User: The target is ferrous iron transport protein A from Bacillota: MKTIVKSLTGRRCLYDMQKKCCCRVVSIPDHPLLDSLGICSDAVITVENKYKFGGPVLLKIDTATVAIGKDIAEQILVEEVAV

The starting binder is a nanobody: QVQLQESGGGLVQAGGSLRLSCTVSGRTSSTYNLGWFRQAAGKGREFVAAMDWSSGYTYHTDSVKGRFTISKDSAKNTMYLQMNSLKPEDTAVYYCAHLSSVILVMNSSYFDNWGQGTQVTVSS

Predicted structure:
Amino acid sequence: MKTIVKSLTGRRCLYDMQKKCCCRVVSIPDHPLLDSLGICSDAVITVENKYKFGGPVLLKIDTATVAIGKDIAEQILVEEVAV
Amino acid sequence: QVQLQESGGGLVQAGGSLRLSCTVSGRTSSTYNLGWFRQAAGKGREFVAAMDWSSGYTYHTDSVKGRFTISKDSAKNTMYLQMNSLKPEDTAVYYCAHLSSVILVMNSSYFDNWGQGTQVTVSS
């Protein structure tokens, strides 16, 4: 099993991330619920699952699972982080 | 103003089945989520399942996957929870809840309207 070193590939939108990936948030759109959930700059989040064909991305956050639709997930910039 | 009415609770033996209903009335936006939560005696409200009403995407907590199925009848503005293979640990008051948000948070504190609840009791 290879250890994933923090990528130099730069920023990607959350919607494009693979399930089970751990990501650091770079920026978010202006949506008041995101910040209140702790989805904010430098937060570390996990992509729990992803629905096919434009479906939502499921994130695991400390106290809850959150489903975020494609439109919002495409506006959240992240970078993959290593274990 | 959104109003929610649950029905279908009752007493059932372990291994049995029940179907809960939640009828939505009043003014809603075109985009909302409906969820099922449950509260066992002395515990907080626990997420069970939810549905994005317009898209039909459904979500289930791991402990009920494969046993519980969420569905809807759009003509009746009614969401259902089909509960199969019931276990004593499923005993709880089951609540229907409404969330007018495109972001679904699977935590009871984020849902804005609640039904009165219906008791489900599973005997061993």
């Amino acid at each position: 099993m290879k250890t994933i070193v923090k990528s130099l590939t730069g920023r990607r939108c959350l919607y494009d991330m693979q399930k089970k990936c751990c990501c650091r948030v770079v920026s978010i759109p202006d949506h008041p619920l995101l910040d209140s959930l702790g989805i904010c700059s430098d937060a570390v989040i996990t992509v729990e699952n992803k629905y096919k064909f434009g479906g939502p991305v499921l994130l695991k956050i400390d106290t809850a699972t959150v489903a975020i639709g494609k439109d919002i997930a495409e506006q959240i910039l992240v970078e993959e982080v290593a274990v | 103003q959104v109003q929610l009415q649950e029905s279908g609770g009752g007493l059932v033996q372990a291994g049995g089945s029940l179907r809960l209903s939640c009828t939505v009335s009043g003014r809603t936006s075109s985009t909302y989520n409906l969820g099922w939560f449950r509260q066992a005696a002395g515990k907080g409200r626990e997420f069970v399942a939810a549905m994005d009403w317009s898209s039909g995407y459904t979500y289930h907590t791991d402990s009920v996957k494969g046993r519980f199925t969420i569905s809807k009848d759009s003509a009746k503005n009614t969401m259902y929870l089909q509960m199969n293979s019931l276990k004593p640990e499923d005993t709880a008051v089951y609540y229907c809840a409404h969330l007018s948000s495109v972001i679904l948070v699977m935590n009871s504190s984020y849902f804005d309207n609640w039904g009165q609840g219906t008791q489900v009791t599973v005997s061993s």

Where do they meet?

Expert: Numbering each chain sequentially, the binder's CDR2 lies against the target's Tyr51, Gly55, Pro56 and Leu58. CDR3 runs along target strand residues Thr65 to Ala67 and reaches a mostly hydrophobic helical patch of His31, Leu33, Leu34, Leu37 and Ile72. Nothing here is measured in a lab: structures and effects alike are computed.

User: Is T58A expected to increase the binder's affinity?

Expert: No; little change is expected. Thr58 in CDR2 makes a backbone hydrogen bond to the target's Tyr51, which alanine only grazes. The threonine side chain seems dispensable, and the starting design remains the baseline.

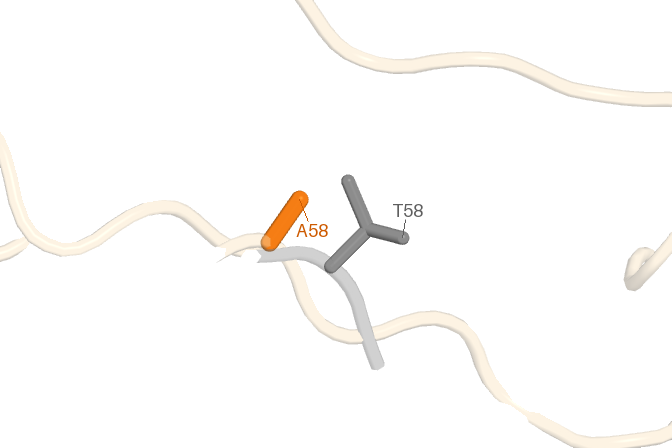
T58A, with no target residue near enough to draw; close-ups show old side chains in gray, new ones in orange and target residues in blue. Throughout, dashed lines are the polar contacts of just the one model drawn; the text goes by what most predictions agree on, which may be fewer bonds.

User: Does the prediction for L104K raise, lower or preserve binding?

Expert: It lowers it sharply. Leu104 in CDR3 rests on the target's Ala67, and their backbones are hydrogen-bonded. With lysine, no reliable binding arrangement emerges, perhaps because a charge is costly against this nonpolar spot. Leucine stays.

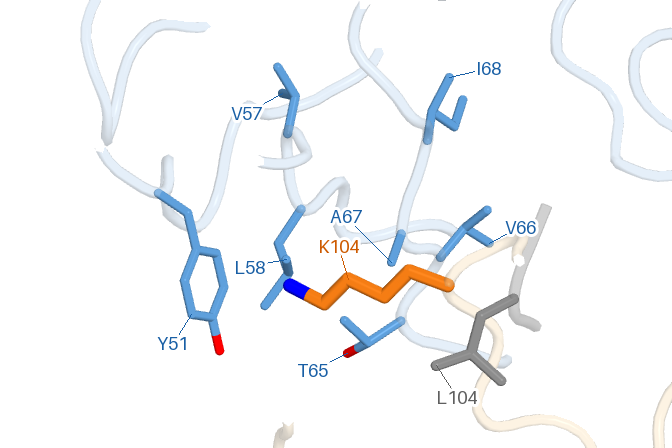
L104K overlaid on the earlier design's pose, near target Tyr51, Leu58 and Thr65 to Ile68.

User: Does Y110G improve the modelled fit at the interface?

Expert: No, predicted binding worsens. The ring of CDR3's Tyr110 covers the target's Leu33 and Leu37, while glycine makes no lasting contact. Uncovering those leucines probably explains the loss, so tyrosine is retained.

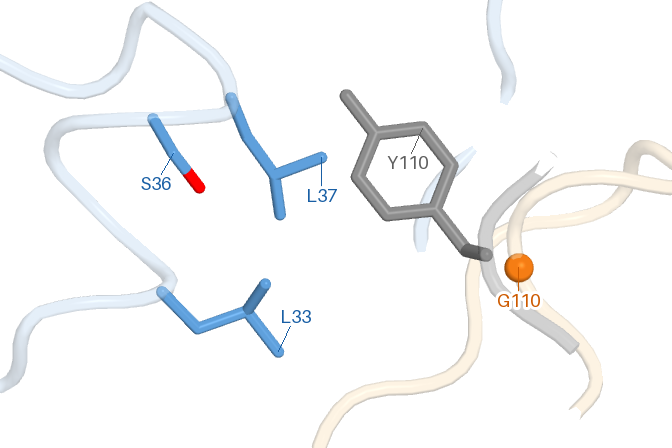
Y110G beside target Leu33, Ser36 and Leu37.

User: How's predicted binding affected by S55G?

Expert: Positively, and this design becomes the baseline. Neither residue at this CDR2 position holds a contact with the target, so contacts don't explain the gain. Glycine may let the loop turn more comfortably.

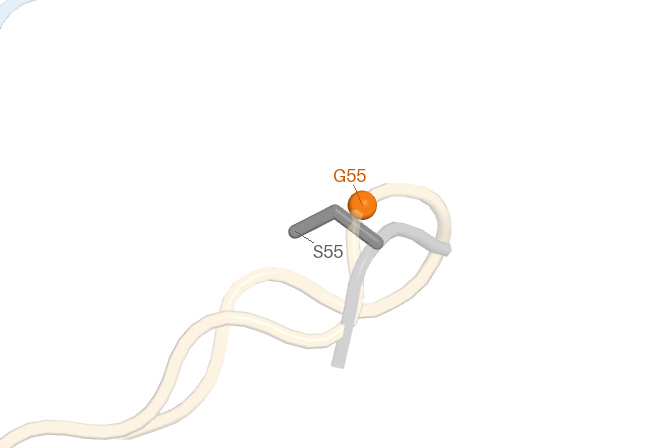
S55G, with no target residue close enough to show.

User: Is V102D expected to increase affinity?

Expert: Yes, an increase is expected. Val102 in CDR3 only brushes the target's His31, Ala67, Gly69 and Ile72, whereas aspartate forms a hydrogen bond to His31. A carboxylate suits histidine, and a specific polar bond plausibly outweighs loose hydrophobic contact. Asp102 joins Gly55 in the baseline.

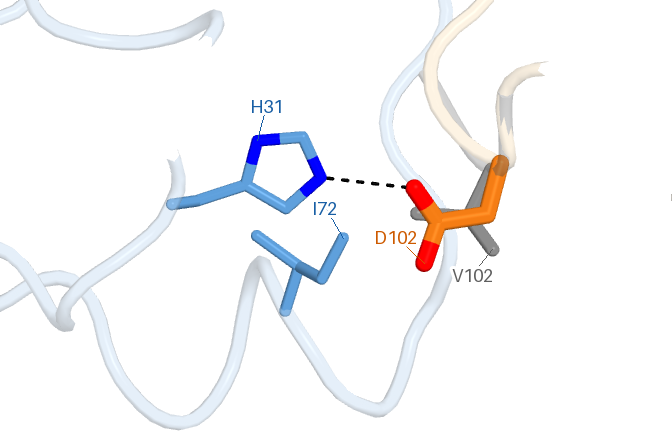
V102D beside target His31 and Ile72.

User: Indicate whether Y57A raises, lowers or preserves predicted binding.

Expert: It lowers it. CDR2's Tyr57 lies across the target's Tyr51, Gly55 and Pro56, a surface well suited to a flat ring. Alanine is too short to keep those contacts and isn't adopted.

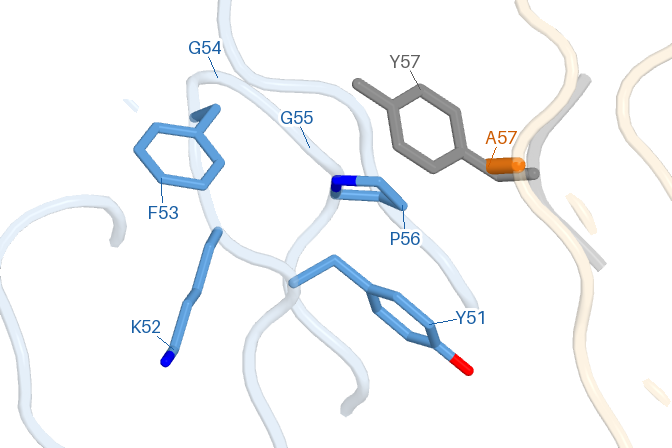
Y57A beside the target stretch from Tyr51 to Pro56.

User: Does S108A improve complementarity in the prediction?

Expert: No, predicted binding is essentially unchanged. This CDR3 position has no persistent target contact as serine or alanine, so the hydroxyl appears to matter little. The baseline keeps serine.

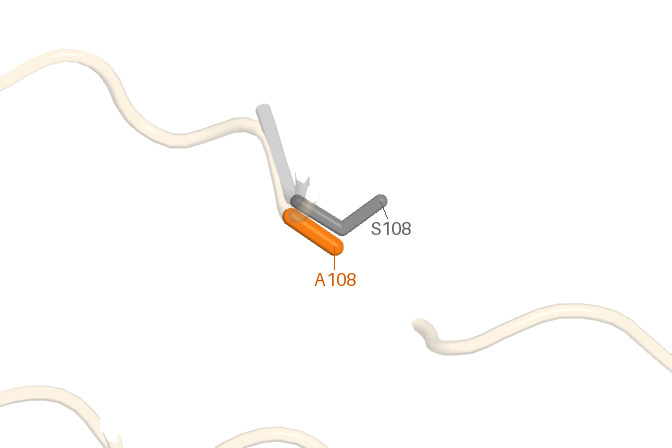
S108A, with no target residue in drawing range.

User: How do S54N, L104M and S108A together affect predicted binding?

Expert: Positively, and all three enter the baseline. Binder positions 54 and 108 stay clear of the target. Met104 keeps the backbone bond to the target's Ala67 without leucine's packing there, and the binder's Val105 loses contact with target Val66. These contacts don't account for the gain. S108A alone is neutral, but no single substitution can be credited.

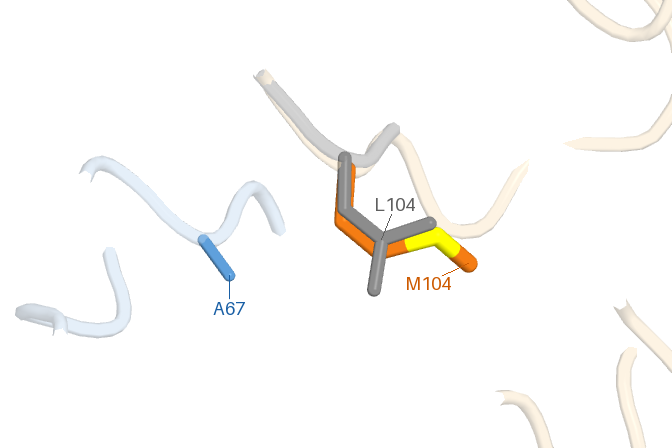
L104M beside target Ala67.

User: Are Y57M, Y59N and S101E together expected to increase affinity?

Expert: No; a large decrease is expected. Of Tyr57's target partners, methionine keeps only Pro56. Tyr59 spans the target's Tyr51, Pro56, Leu58 and Ala67, while asparagine merely skims Tyr51 and Leu58. CDR3's Glu101 touches target Leu33 more than serine does. Losing both CDR2 rings is the likeliest cause, though the effects can't be separated. The baseline stands.

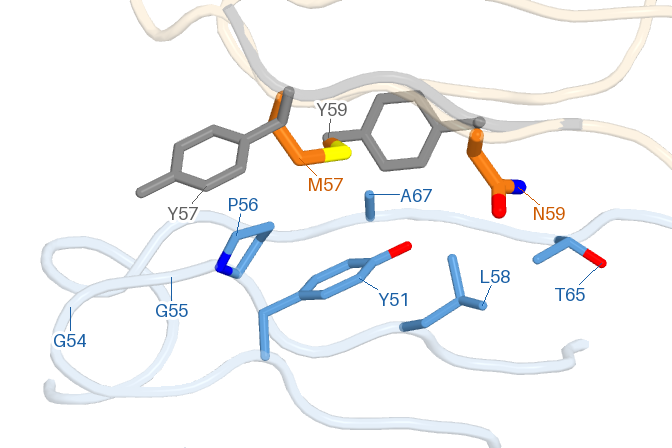
Y57M and Y59N near target Tyr51, Pro56, Leu58 and Ala67.

User: Is I103W predicted to raise, lower or preserve binding?

Expert: To lower it greatly. CDR3's Ile103 nestles among the target's His31, Leu34 and Ile72. The tryptophan design has no dependable placement on the target, which suggests the hollow can't take so large a ring. It is set aside.

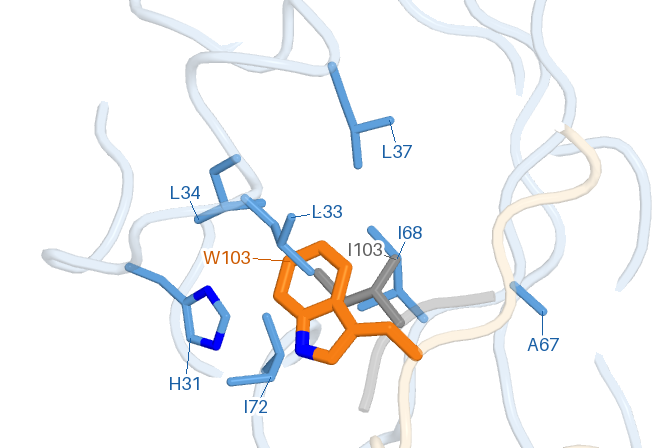
I103W among target His31, Leu33, Leu34, Leu37 and Ile72.

User: Does I103S improve the modelled complementarity?

Expert: No, predicted binding is far worse. Serine touches the target's Ile68 in place of His31, Leu34 and Ile72, and the binder's Val105 regains target Val66. A small polar group probably leaves the hollow unfilled. Alongside tryptophan, this points to a medium-sized hydrophobic side chain, and isoleucine stays.

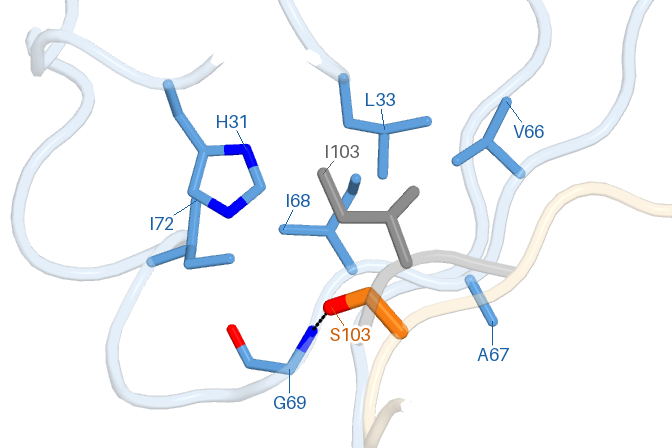
I103S near target His31, Ile68 and Ile72.

User: How's predicted binding affected by V105I?

Expert: It isn't, really. Val105 in CDR3 sits against the target's Leu37, and isoleucine reaches Val66 as well. The extra carbon seems to fit without adding much, so valine remains.

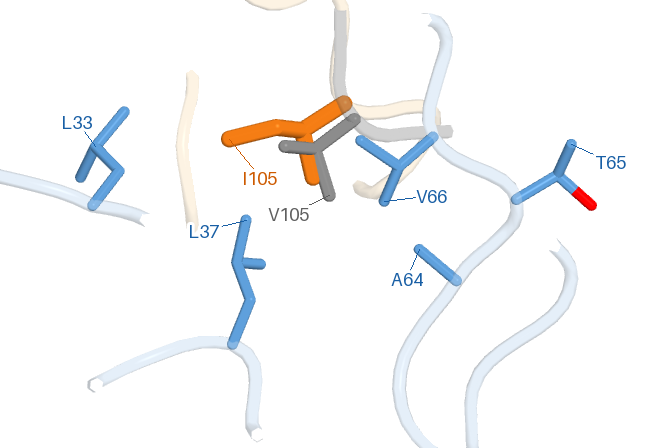
V105I beside target Leu37 and Val66.

User: Is the combination of N33K, D102V and M104L expected to increase affinity?

Expert: No; a decrease is expected. Binder position 33, in CDR1, makes no stable contact either way. Returning to Val102 removes the hydrogen bond to the target's His31, while Leu104 again rests on target Ala67 and Val105 on target Val66. The lost bond fits the earlier V102D result, though the other substitutions may contribute. None is kept.

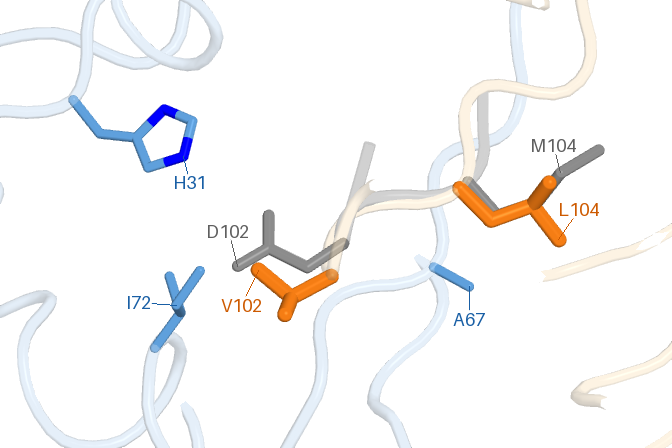
M104L and D102V near target His31, Ala67 and Ile72.

User: Indicate whether M104I raises, lowers or preserves modelled binding.

Expert: It lowers it. Both residues keep the backbone bond to the target's Ala67, so contacts offer no explanation. Isoleucine branches right next to the backbone, unlike leucine or methionine, and may sit less easily here. Methionine stays.

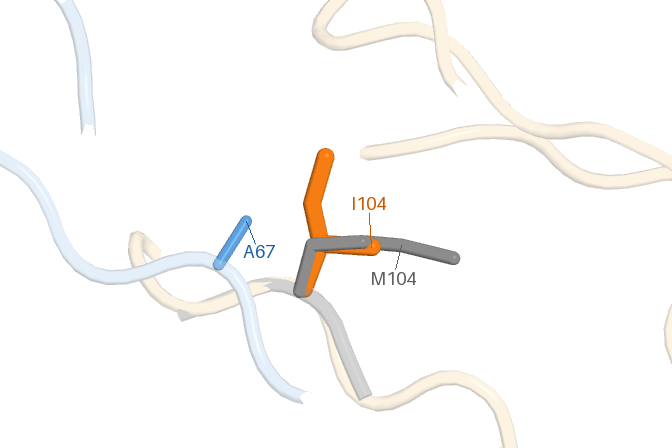
M104I beside target Ala67.

User: Does Y110L improve the predicted fit?

Expert: No, predicted binding worsens greatly. Leucine still meets the target's Leu37 but loses Leu33. Since glycine also does worse, the broad ring appears to matter beyond being hydrophobic, although the contacts don't say why leucine costs so much. Tyr110 remains.

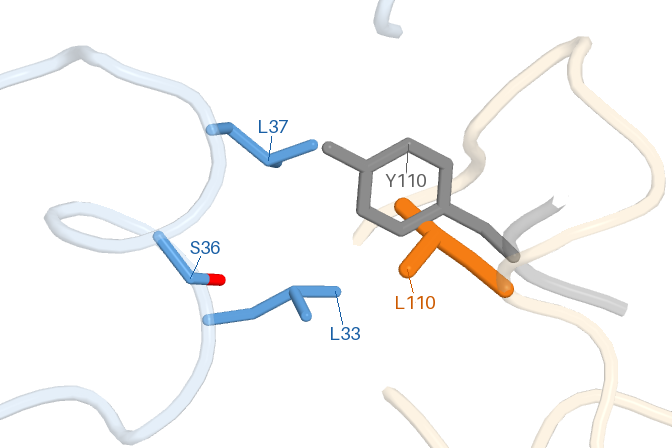
Y110L beside target Leu33, Ser36 and Leu37.

User: How's predicted binding affected by Y59W?

Expert: Negatively. Tryptophan adds a hydrogen bond to the target's Tyr51 and still lies against it and Ala67, but gives up Pro56 and Leu58. The binder's Thr58 also loses its backbone bond to Tyr51. The larger ring seems to fit this surface less well, so the baseline keeps tyrosine.

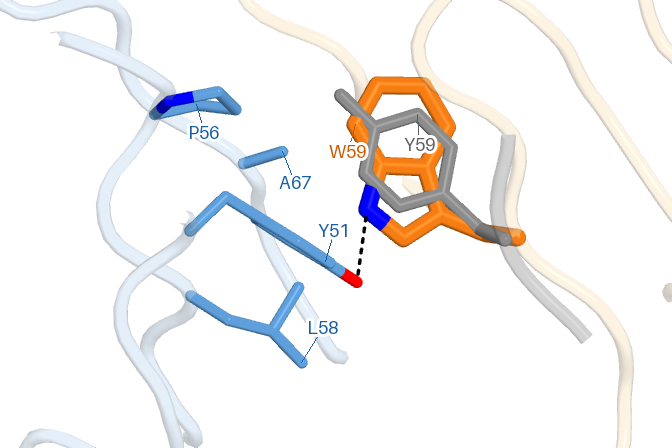
Y59W among target Tyr51, Pro56, Leu58 and Ala67.

User: Are D102P, M104I and N107D together expected to increase affinity?

Expert: No; a large decrease is expected. Pro102 leans on the target's Ile72 in place of bonding to His31. Ile104 keeps the backbone bond to target Ala67, and Val105 regains target Val66. CDR3's Asn107 hydrogen-bonds to the backbone of target Thr63, whereas aspartate only grazes Ala64, perhaps because it lacks the amide donor. M104I is unfavorable alone, and the two lost bonds probably add to that, in unknown shares. All three are dropped.

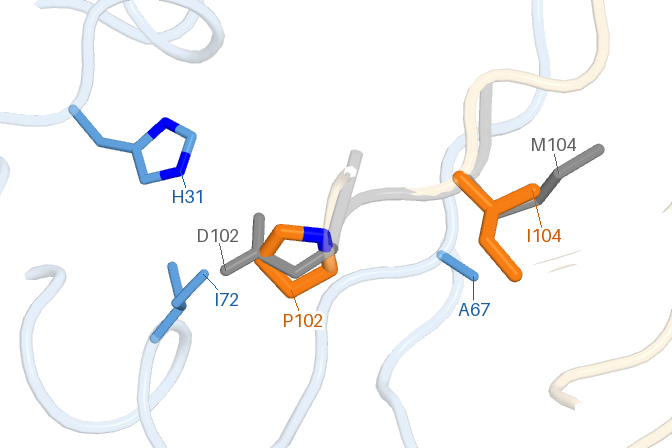
M104I and D102P near target His31, Ala67 and Ile72.

User: Which design is best overall?

Expert: The one carrying S54N, S55G, V102D, L104M and S108A. It has a confidently modelled interface and is predicted to bind far better than the start: QVQLQESGGGLVQAGGSLRLSCTVSGRTSSTYNLGWFRQAAGKGREFVAAMDWNGGYTYHTDSVKGRFTISKDSAKNTMYLQMNSLKPEDTAVYYCAHLSSDIMVMNASYFDNWGQGTQVTVSS

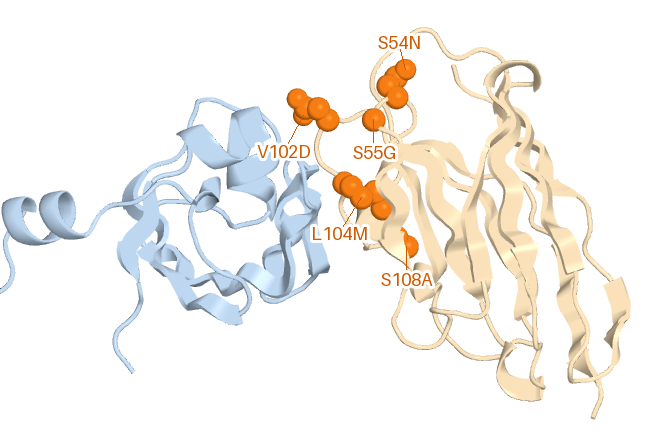
The final complex, with the target in pale blue, the binder in pale orange and side chains that differ from the start as orange spheres.

User: What does this target want from a binder?

Expert: The predictions favor aromatic cover on two surfaces: the binder's Tyr57 and Tyr59 over the target's Tyr51 and Pro56, and Tyr110 over the target's Leu33 and Leu37. Between them, binder position 103 needs a medium hydrophobic side chain such as isoleucine, with valine or isoleucine at 105.

In the model, the binder's Met104 and Met106 pair their backbones with the target's Ala67 and Thr65. On either side, Asp102 bonds to target His31 and Asn107 to the backbone of target Thr63, though Asn107's value isn't isolated. Glycine is favored at binder position 55, while 58 and 108 tolerate alanine.

The predictions argue against removing the binder's tyrosine rings, enlarging 59 to tryptophan, placing a bulky or small polar residue at 103, and using lysine or isoleucine at 104.